An antibody against NAD-dependent DNA ligase, swap by swap

The surface that this antibody covered on NAD-dependent DNA ligase was a short polar loop and the helices around it, which offered tyrosines, greasy patches and charges of both signs. All structures and effects described here were predicted, and none came from binding measurements.

Target sequence: MDIKELINRRRRQIVLHSYLYYQLNTNIISDHTYDAWCKELAELQQKHPEESGAVEYLCKEFKDFDGSTGFHLGDADHSSHDKAMRLLRYHEKRRGS

Starting antibody variable domains: VH: QVQLVQSGAEVKKPGSSVKVSCKASGYTVTDYQNHWVRQAPGQGLEWIGYIWPVRSSIEYNQKFKDKATITADESTNTAYMELSSLRSEDTAVYYCARLAPLSNYWGQGTLVTVSS VL: DIQMTQSPSTLSASVGDRVTITCSASSSVRRFHWYQQKPGKAPKLLIYTISGLASGVPARFSGSGSGTEFTLTISSLQPDDFATYYCHQSNSNPWTFGQGTKVEVK

Predicted structure:
Amino acid sequence: MDIKELINRRRRQIVLHSYLYYQLNTNIISDHTYDAWCKELAELQQKHPEESGAVEYLCKEFKDFDGSTGFHLGDADHSSHDKAMRLLRYHEKRRGS
Amino acid sequence: QVQLVQSGAEVKKPGSSVKVSCKASGYTVTDYQNHWVRQAPGQGLEWIGYIWPVRSSIEYNQKFKDKATITADESTNTAYMELSSLRSEDTAVYYCARLAPLSNYWGQGTLVTVSS
Amino acid sequence: DIQMTQSPSTLSASVGDRVTITCSASSSVRRFHWYQQKPGKAPKLLIYTISGLASGVPARFSGSGSGTEFTLTISSLQPDDFATYYCHQSNSNPWTFGQGTKVEVK
């Protein structure tokens, strides 16, 4: 997987879980794991500035992302609610079967 | 525009029950946690619990587990809280709320007065 | 249960004062918030997740802290800021509030 694709996937992953955390008061991963993901993405972007700058997904929101907080990510993507509902319904189906 | 509108004030006798409604508009009640919080006169805030239908989740503060029953009705987009075996110390303003950091909305409150 | 203890219980202040309210949790919390409440009104979220400023809240409000010790600061008290303030944790069931701090005119 090239670095641009990895950064794009990690941004989308963090945005969805930020929505769960800040808009829905929930998580499907631990708070520790979420914090680690934020830190890892920040380090990945810092290590690969040209690839990071080429990723279009929320490029403004991730430009100065240092991994310390996700406050601004919880309302950054209009599609997050629908994605979250699909994710939560999928998880509840598997847990209730 | 998100809005939570609660049912009106209630005066009840000890030992009776009351059901407070919270009608949601601007969102689908089943998608979100529907919390209840109370405040006795001159006192602080106490969290009662929530229902979150999409996760089949109901959580209660253990203090209120035998006092409160929280439900939701998708067809009317309304959350409910029923209080049983009312006592004078249950006199309080009861709020419904969404309590997420970026999604924080409160109903206007419902005063439940329990007196003989 | 995570007990939330605020200090002081009541604070007398004048417009322009720097106001500091503290909250101590009986165990470590990450999901920590501050609310403002005026008489006859529902609480209003001020600070979420320790230091995030809620929408429409003036920049004179700030939050800080970690672990078990947290602080709400009003850098220059305004007439609109006379109210009761509550800390709140949503880290574990039961979700708990502090006992409140009333900020009143001196």

Numbering runs sequentially along each chain. Antibody residues are marked heavy-chain or light-chain when introduced, and the residues they touch belong to the target.

The first candidate swapped heavy-chain Asp31 to Ser and Leu102 to Thr. The aspartate had touched His81 and Met85 and formed a salt bridge with Arg89, while the leucine lay against Tyr22, Gln23, Gly74 and Asp75. Predicted affinity for the target decreased. Threonine made hydrogen bonds to Tyr22 and Gln23, but serine only grazed the surface, so the lost salt bridge may have mattered. The starting design remained the running best.

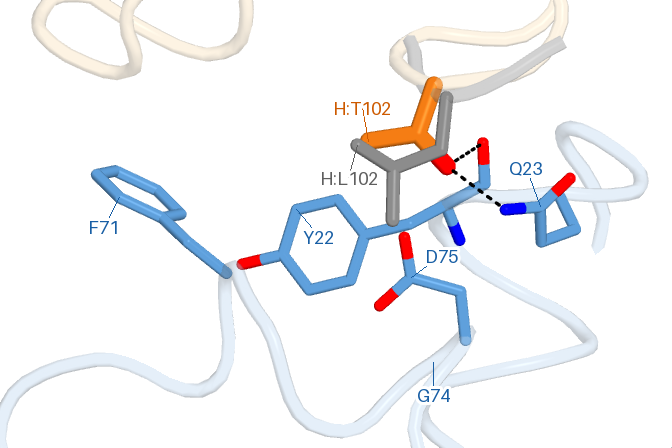
Heavy-chain Leu102 to Thr near Tyr22, Gln23 and Asp75, with the old side chain gray, the new one orange and target residues blue. Throughout, dashed lines are the polar contacts of just the one model drawn; only those that persist from model to model count as bonds in the text.

Next came heavy-chain Ile58 to Thr and Pro101 to Gly, with light-chain Trp95 to Tyr. The isoleucine had no lasting contact, the proline rested on Tyr22 and the tryptophan on Asn25. Predicted affinity turned out higher, and all three swaps were carried forward. Threonine stayed clear of the target and tyrosine brushed Asn25, while glycine made a backbone hydrogen bond with Tyr22. Glycine's flexibility and free amide hydrogen may have helped, though its effect was not isolated.

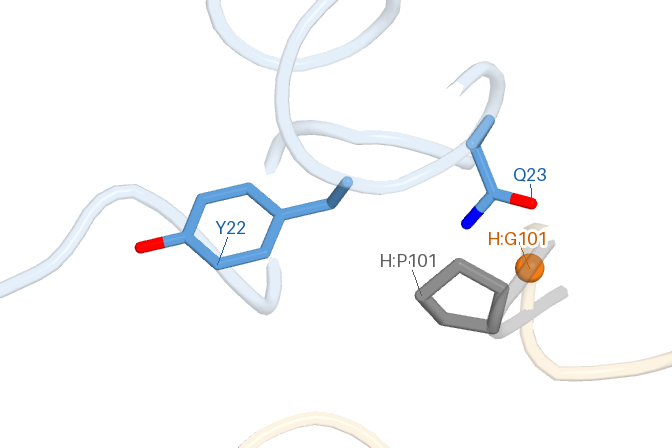
Heavy-chain Pro101 to Gly near Tyr22 and Gln23, with the old binder laid onto the new pose.

Heavy-chain Asp31 to Glu was paired with light-chain Tyr48 to Pro. The aspartate still held His81, Met85 and Arg89, and the tyrosine, a framework residue, lay against Tyr22 and bonded to its backbone. The prediction was a gain of affinity, and both swaps joined the running best. Glutamate kept the same partners, and proline met Phe71. A longer acid might reach Arg89 more comfortably, but either swap could have been responsible.

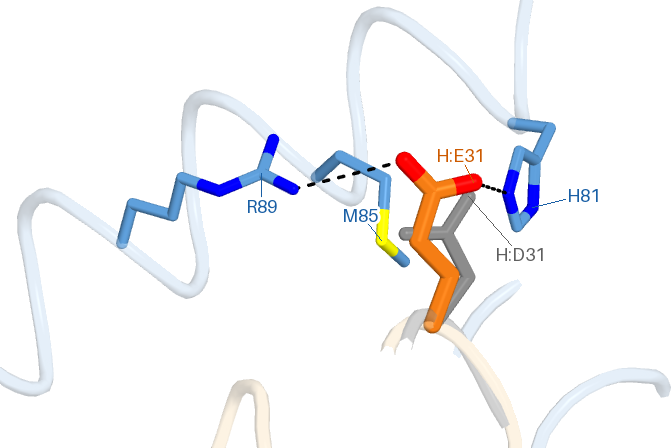
Heavy-chain Asp31 to Glu beside His81, Met85 and Arg89.

Another candidate swapped heavy-chain Gln33 to Trp and Ala100 to Leu. Both old residues sat by Leu24 and Asn25, the glutamine only loosely. Affinity was predicted to sink far below the running best. Tryptophan settled on Leu24 and leucine on Asn25, but heavy-chain Glu31 lost its hold on His81, Met85 and Arg89. The added bulk probably pushed it out of position.

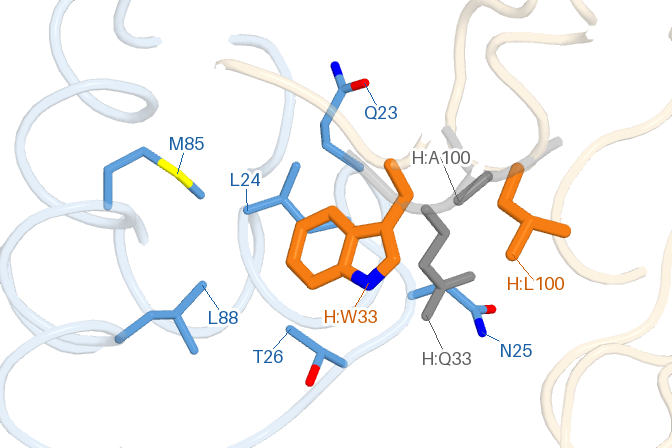
Heavy-chain Gln33 to Trp and Ala100 to Leu near Gln23, Leu24 and Asn25.

Heavy-chain Glu31 to Ala and Gly101 to Asn came with light-chain Ser90 to Gly. The glutamate had bridged to Arg89, the glycine bonded to Tyr22 and the serine to Asn25. This variant's predicted affinity decreased sharply. Asparagine added hydrogen bonds to Tyr21 and Asn25, but alanine hardly reached the target and the new glycine made no stable contact. The added bonds apparently could not repay those losses.

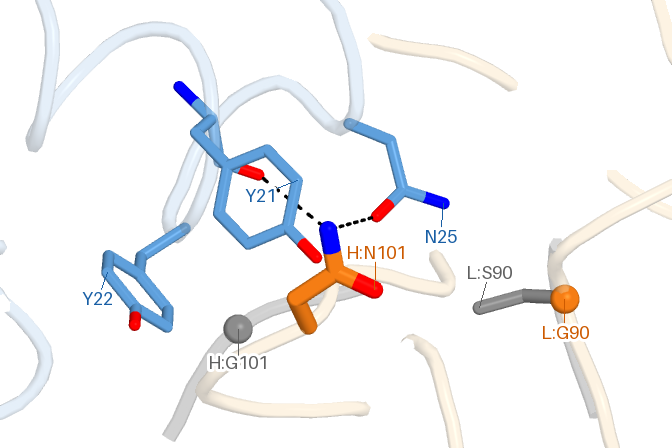
Heavy-chain Gly101 to Asn and light-chain Ser90 to Gly near Tyr21, Tyr22 and Asn25, with the old binder laid onto the new pose.

Heavy-chain Val54 to Trp and Arg55 to Ser changed two neighbours. Valine had touched Met85 and Arg89, while arginine bonded to Thr26 and Asn27, lay along Leu88 and formed a salt bridge with Glu92. Modelled affinity turned out far lower. Tryptophan spread onto Leu88 and Glu92, but serine lost touch with the target, and heavy-chain Glu31 lost its salt bridge too. Extra packing seemed a poor substitute for paired charges.

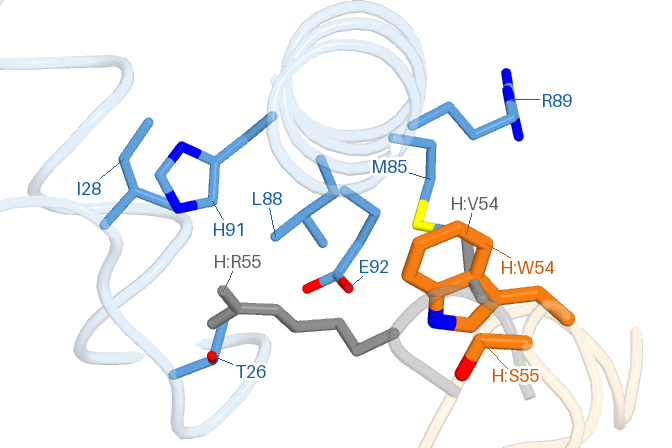
Heavy-chain Val54 to Trp and Arg55 to Ser near Thr26, Leu88, Arg89 and Glu92.

Heavy-chain Trp52 to Val was tried alone, replacing a ring that rested on Leu24, Thr26 and Leu88. The predicted outcome was a loss of affinity. Valine made no lasting contact and was probably too short to fill the space.

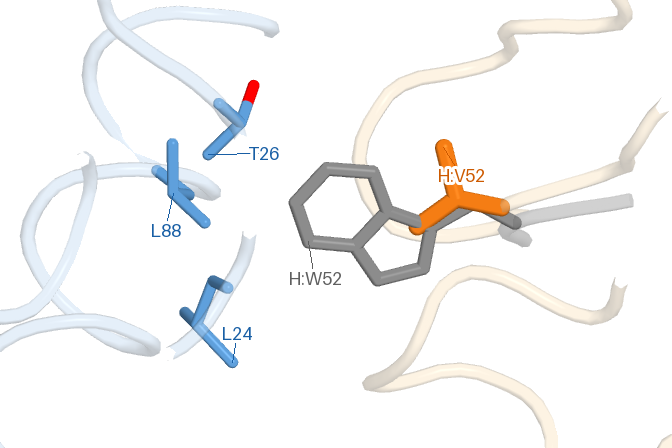
Heavy-chain Trp52 to Val beside Leu24, Thr26 and Leu88.

Heavy-chain Trp52 to Phe replaced the same ring. Affinity was predicted to rise above the running best, and the swap was kept. Phenylalanine touched only Thr26, but heavy-chain Val54 now reached Leu88 and heavy-chain Gln33 bonded to Asn25. Valine had allowed those gains too, so the advantage plausibly lay in making room while keeping a ring on Thr26.

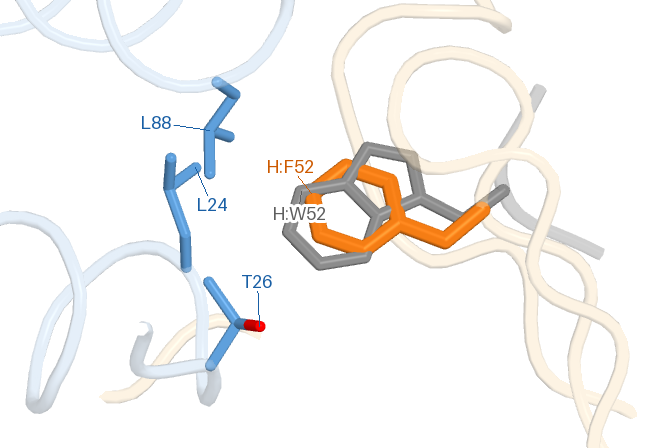
Heavy-chain Trp52 to Phe beside Leu24, Thr26 and Leu88.

The next candidate combined heavy-chain Glu31 to Arg and Arg55 to Phe with light-chain Ser90 to Glu. The old residues had engaged Arg89, Glu92 and Asn25, respectively. Predicted affinity for the target fell steeply. The complex could not be placed reliably, leaving the new contacts unknown. Removing both salt-bridging residues and putting a positive charge near Arg89 was a plausible cause.

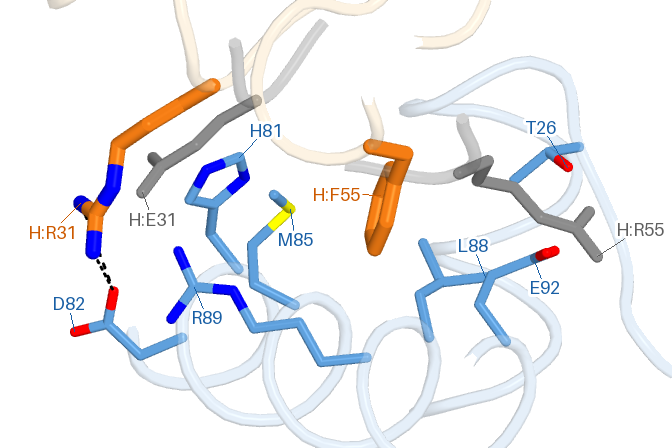
Heavy-chain Glu31 to Arg and Arg55 to Phe, shown with His81, Arg89 and Glu92.

Light-chain Arg31 to Asn shortened a side chain that touched Tyr21 and bonded to Asn25, Thr26 and Asn27. Computed affinity turned out essentially unchanged, so the running best stood. Asparagine bonded only to Tyr21. The arginine's network may have been worth less than it looked, since polar groups give up bonds to water when they bind.

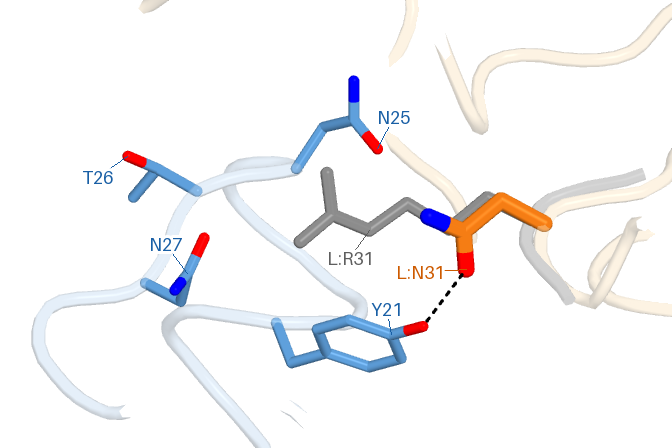
Light-chain Arg31 to Asn near Tyr21, Asn25, Thr26 and Asn27.

Heavy-chain Arg55 to Phe was then paired with light-chain Arg31 to Ala. Both arginines had bonded to Thr26 and Asn27, and the heavy-chain one also to Glu92. The prediction was a large loss of affinity. Phenylalanine lay against Ile28, Leu88, His91, Glu92 and Arg95, while alanine fell out of contact. Because the light-chain arginine had been replaceable, the lost Glu92 salt bridge was the likelier cause, though alanine was never tried alone.

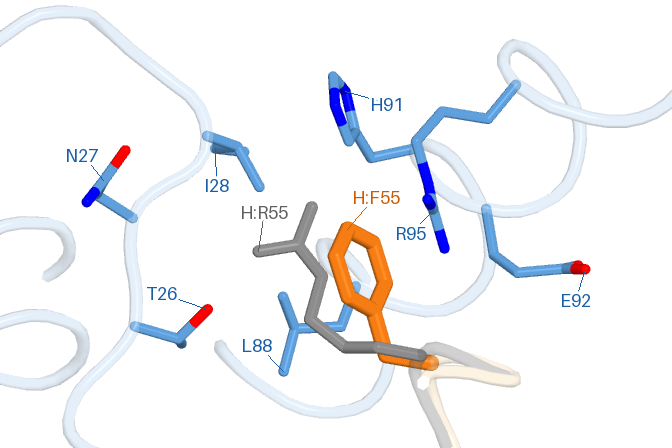
Heavy-chain Arg55 to Phe near Ile28, Leu88, Glu92 and Arg95.

Light-chain Thr49 to Asn altered a residue resting on Tyr22 and Phe71. Affinity was predicted to stay level with the running best, which was retained. Asparagine touched the same rings, suggesting that either small polar side chain would serve.

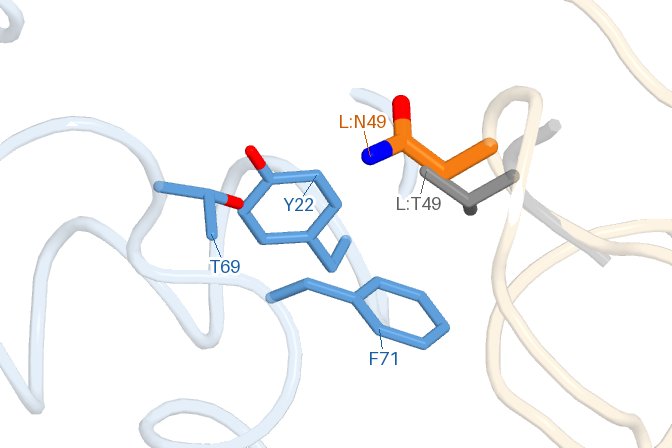
Light-chain Thr49 to Asn beside Tyr22 and Phe71.

Heavy-chain Leu102 to Glu came with light-chain Pro48 to Ile. Leucine had touched Gln23, Phe71 and Asp75, and proline by now only skimmed Phe71. Predicted affinity was maintained, and neither swap was adopted. Glutamate sat near the like charge of Asp75, while isoleucine pressed on Phe71. A penalty and a gain may have cancelled, or neither mattered much.

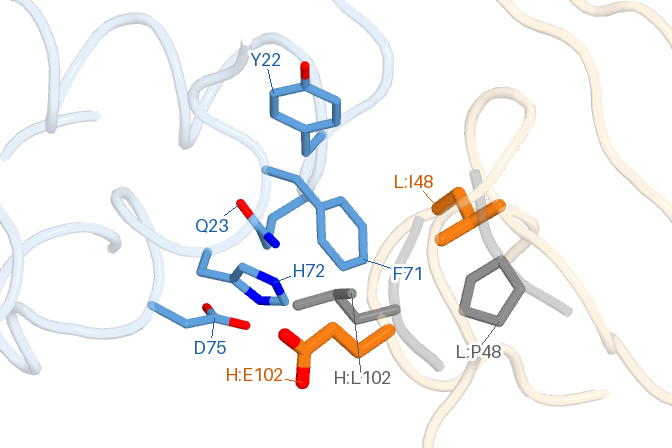
Heavy-chain Leu102 to Glu and light-chain Pro48 to Ile near Gln23, Phe71 and Asp75.

Heavy-chain Val54 to Ile enlarged a residue lying on Met85, Leu88 and Arg89. Modelled affinity turned out about the same, and valine stayed. Isoleucine had identical partners, so its extra carbon apparently added little.

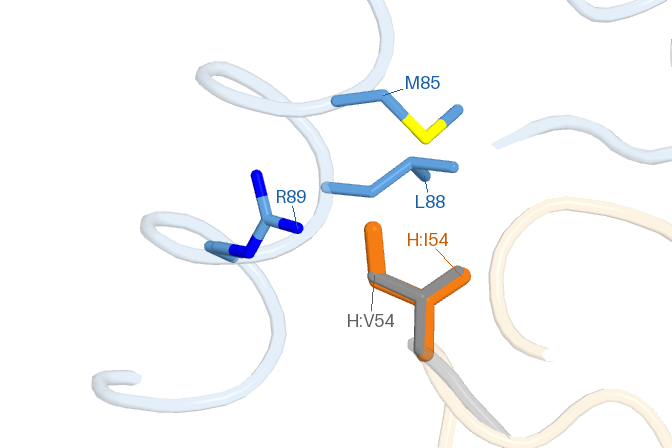
Heavy-chain Val54 to Ile against Met85, Leu88 and Arg89.

Heavy-chain Phe52 to Leu and light-chain Ser90 to Lys replaced the ring on Thr26 and a hydroxyl bonded to Asn25. The predicted outcome was a loss of affinity. Leucine only grazed Thr26, and lysine leaned on Asn25 without a hydrogen bond. This fitted a preference for a ring at heavy-chain position 52, though the lysine may have contributed.

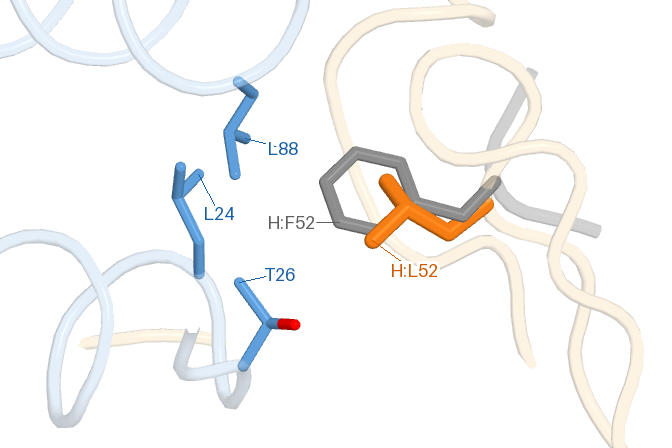
Heavy-chain Phe52 to Leu near Leu24, Thr26 and Leu88.

Heavy-chain Glu31 to Tyr and Ala100 to Leu were combined with light-chain Gly52 to Met. Glutamate had held His81, Met85 and Arg89, alanine brushed Tyr22 and Gln23, and glycine skimmed Phe71. Affinity was predicted to drop far below the running best. Tyrosine offered Arg89 a hydrogen bond but no charge, leucine met Asn25 and methionine met Phe71. Heavy-chain Gly101 also lost its bond to Tyr22, perhaps displaced by the neighbouring leucine.

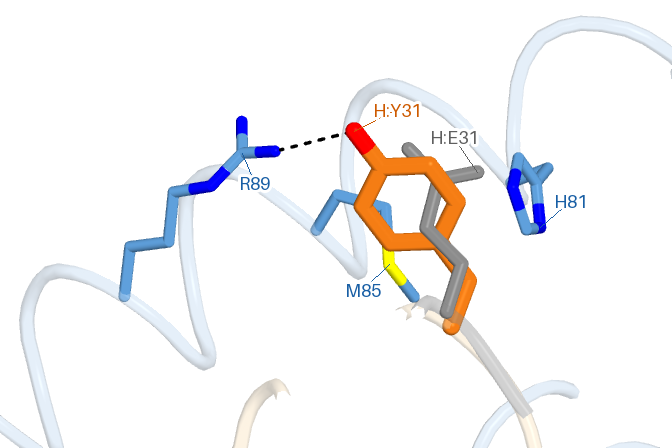
Heavy-chain Glu31 to Tyr with His81, Met85 and Arg89.

Heavy-chain Glu31 to Tyr was also tried with light-chain Thr49 to Leu, replacing the partner of Arg89 and the residue on Tyr22 and Phe71. Predicted affinity decreased. Leucine kept both rings and tyrosine again hydrogen-bonded to Arg89, while heavy-chain Tyr32 lost its bond to His81. The missing negative charge was the more likely explanation.

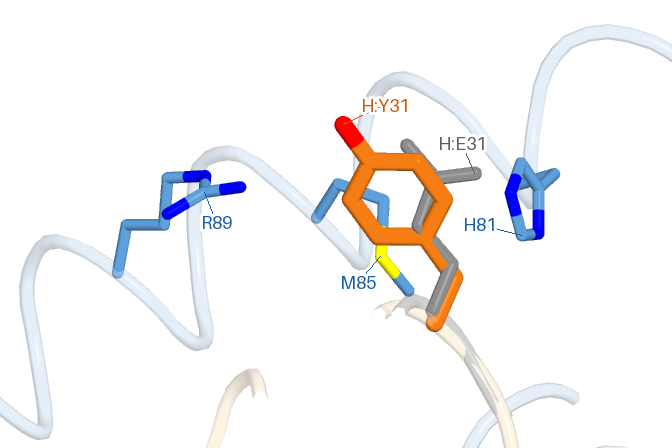
Heavy-chain Glu31 to Tyr beside His81, Met85 and Arg89.

Heavy-chain Ala100 to Ser added a hydroxyl to a residue just brushing Tyr22 and Gln23. Predicted affinity turned out unchanged, and the running best stood. Serine touched them just as lightly, probably being small enough to disturb nothing.

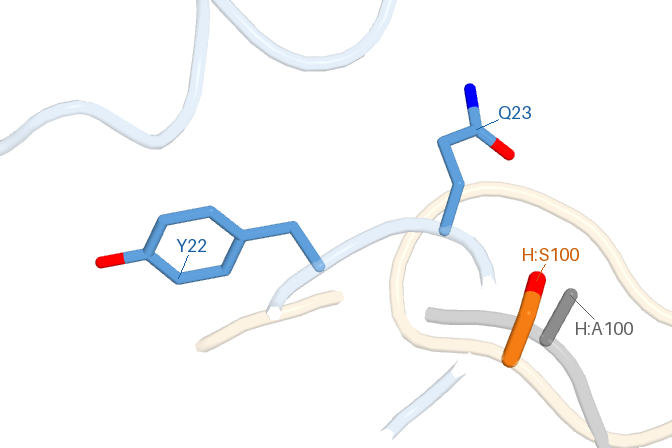
Heavy-chain Ala100 to Ser near Tyr22 and Gln23.

The best design overall was therefore the eighth candidate. It carried heavy-chain Asp31 to Glu, Trp52 to Phe, Ile58 to Thr and Pro101 to Gly, with light-chain Tyr48 to Pro and Trp95 to Tyr. Its interface was modelled with confidence, and its predicted affinity was far above that of the starting design.

Final sequence: VH: QVQLVQSGAEVKKPGSSVKVSCKASGYTVTEYQNHWVRQAPGQGLEWIGYIFPVRSSTEYNQKFKDKATITADESTNTAYMELSSLRSEDTAVYYCARLAGLSNYWGQGTLVTVSS VL: DIQMTQSPSTLSASVGDRVTITCSASSSVRRFHWYQQKPGKAPKLLIPTISGLASGVPARFSGSGSGTEFTLTISSLQPDDFATYYCHQSNSNPYTFGQGTKVEVK

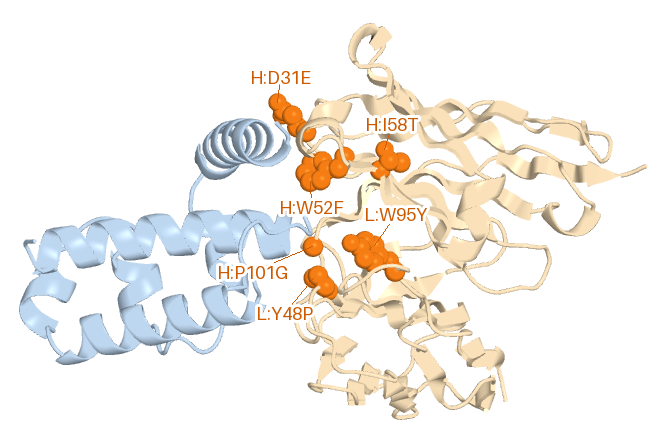
The whole final complex, with the target pale blue, the binder pale orange and side chains that differ from the start as orange spheres.

The predictions favored an acid at heavy-chain position 31, facing the target's His81 and Arg89, and arginine at heavy-chain position 55, facing Glu92 and the loop at Thr26. Every candidate that gave up either fared worse, although always alongside other swaps. The clearest single preference was at heavy-chain position 52, where phenylalanine on Thr26 beat tryptophan and valine fell short of both.

Around those positions, the predictions favored valine or isoleucine at heavy-chain 54 against Met85 and Leu88, and alanine or serine at heavy-chain 100. With less certainty, they favored glycine at heavy-chain 101 beside Tyr22 and serine at light-chain 90 bonded to Asn25. Light-chain positions 31 and 49 both tolerated asparagine. The changes to avoid appeared to be bulk near the target's Leu24 and Asn25, and any trade of a salt bridge for more packing.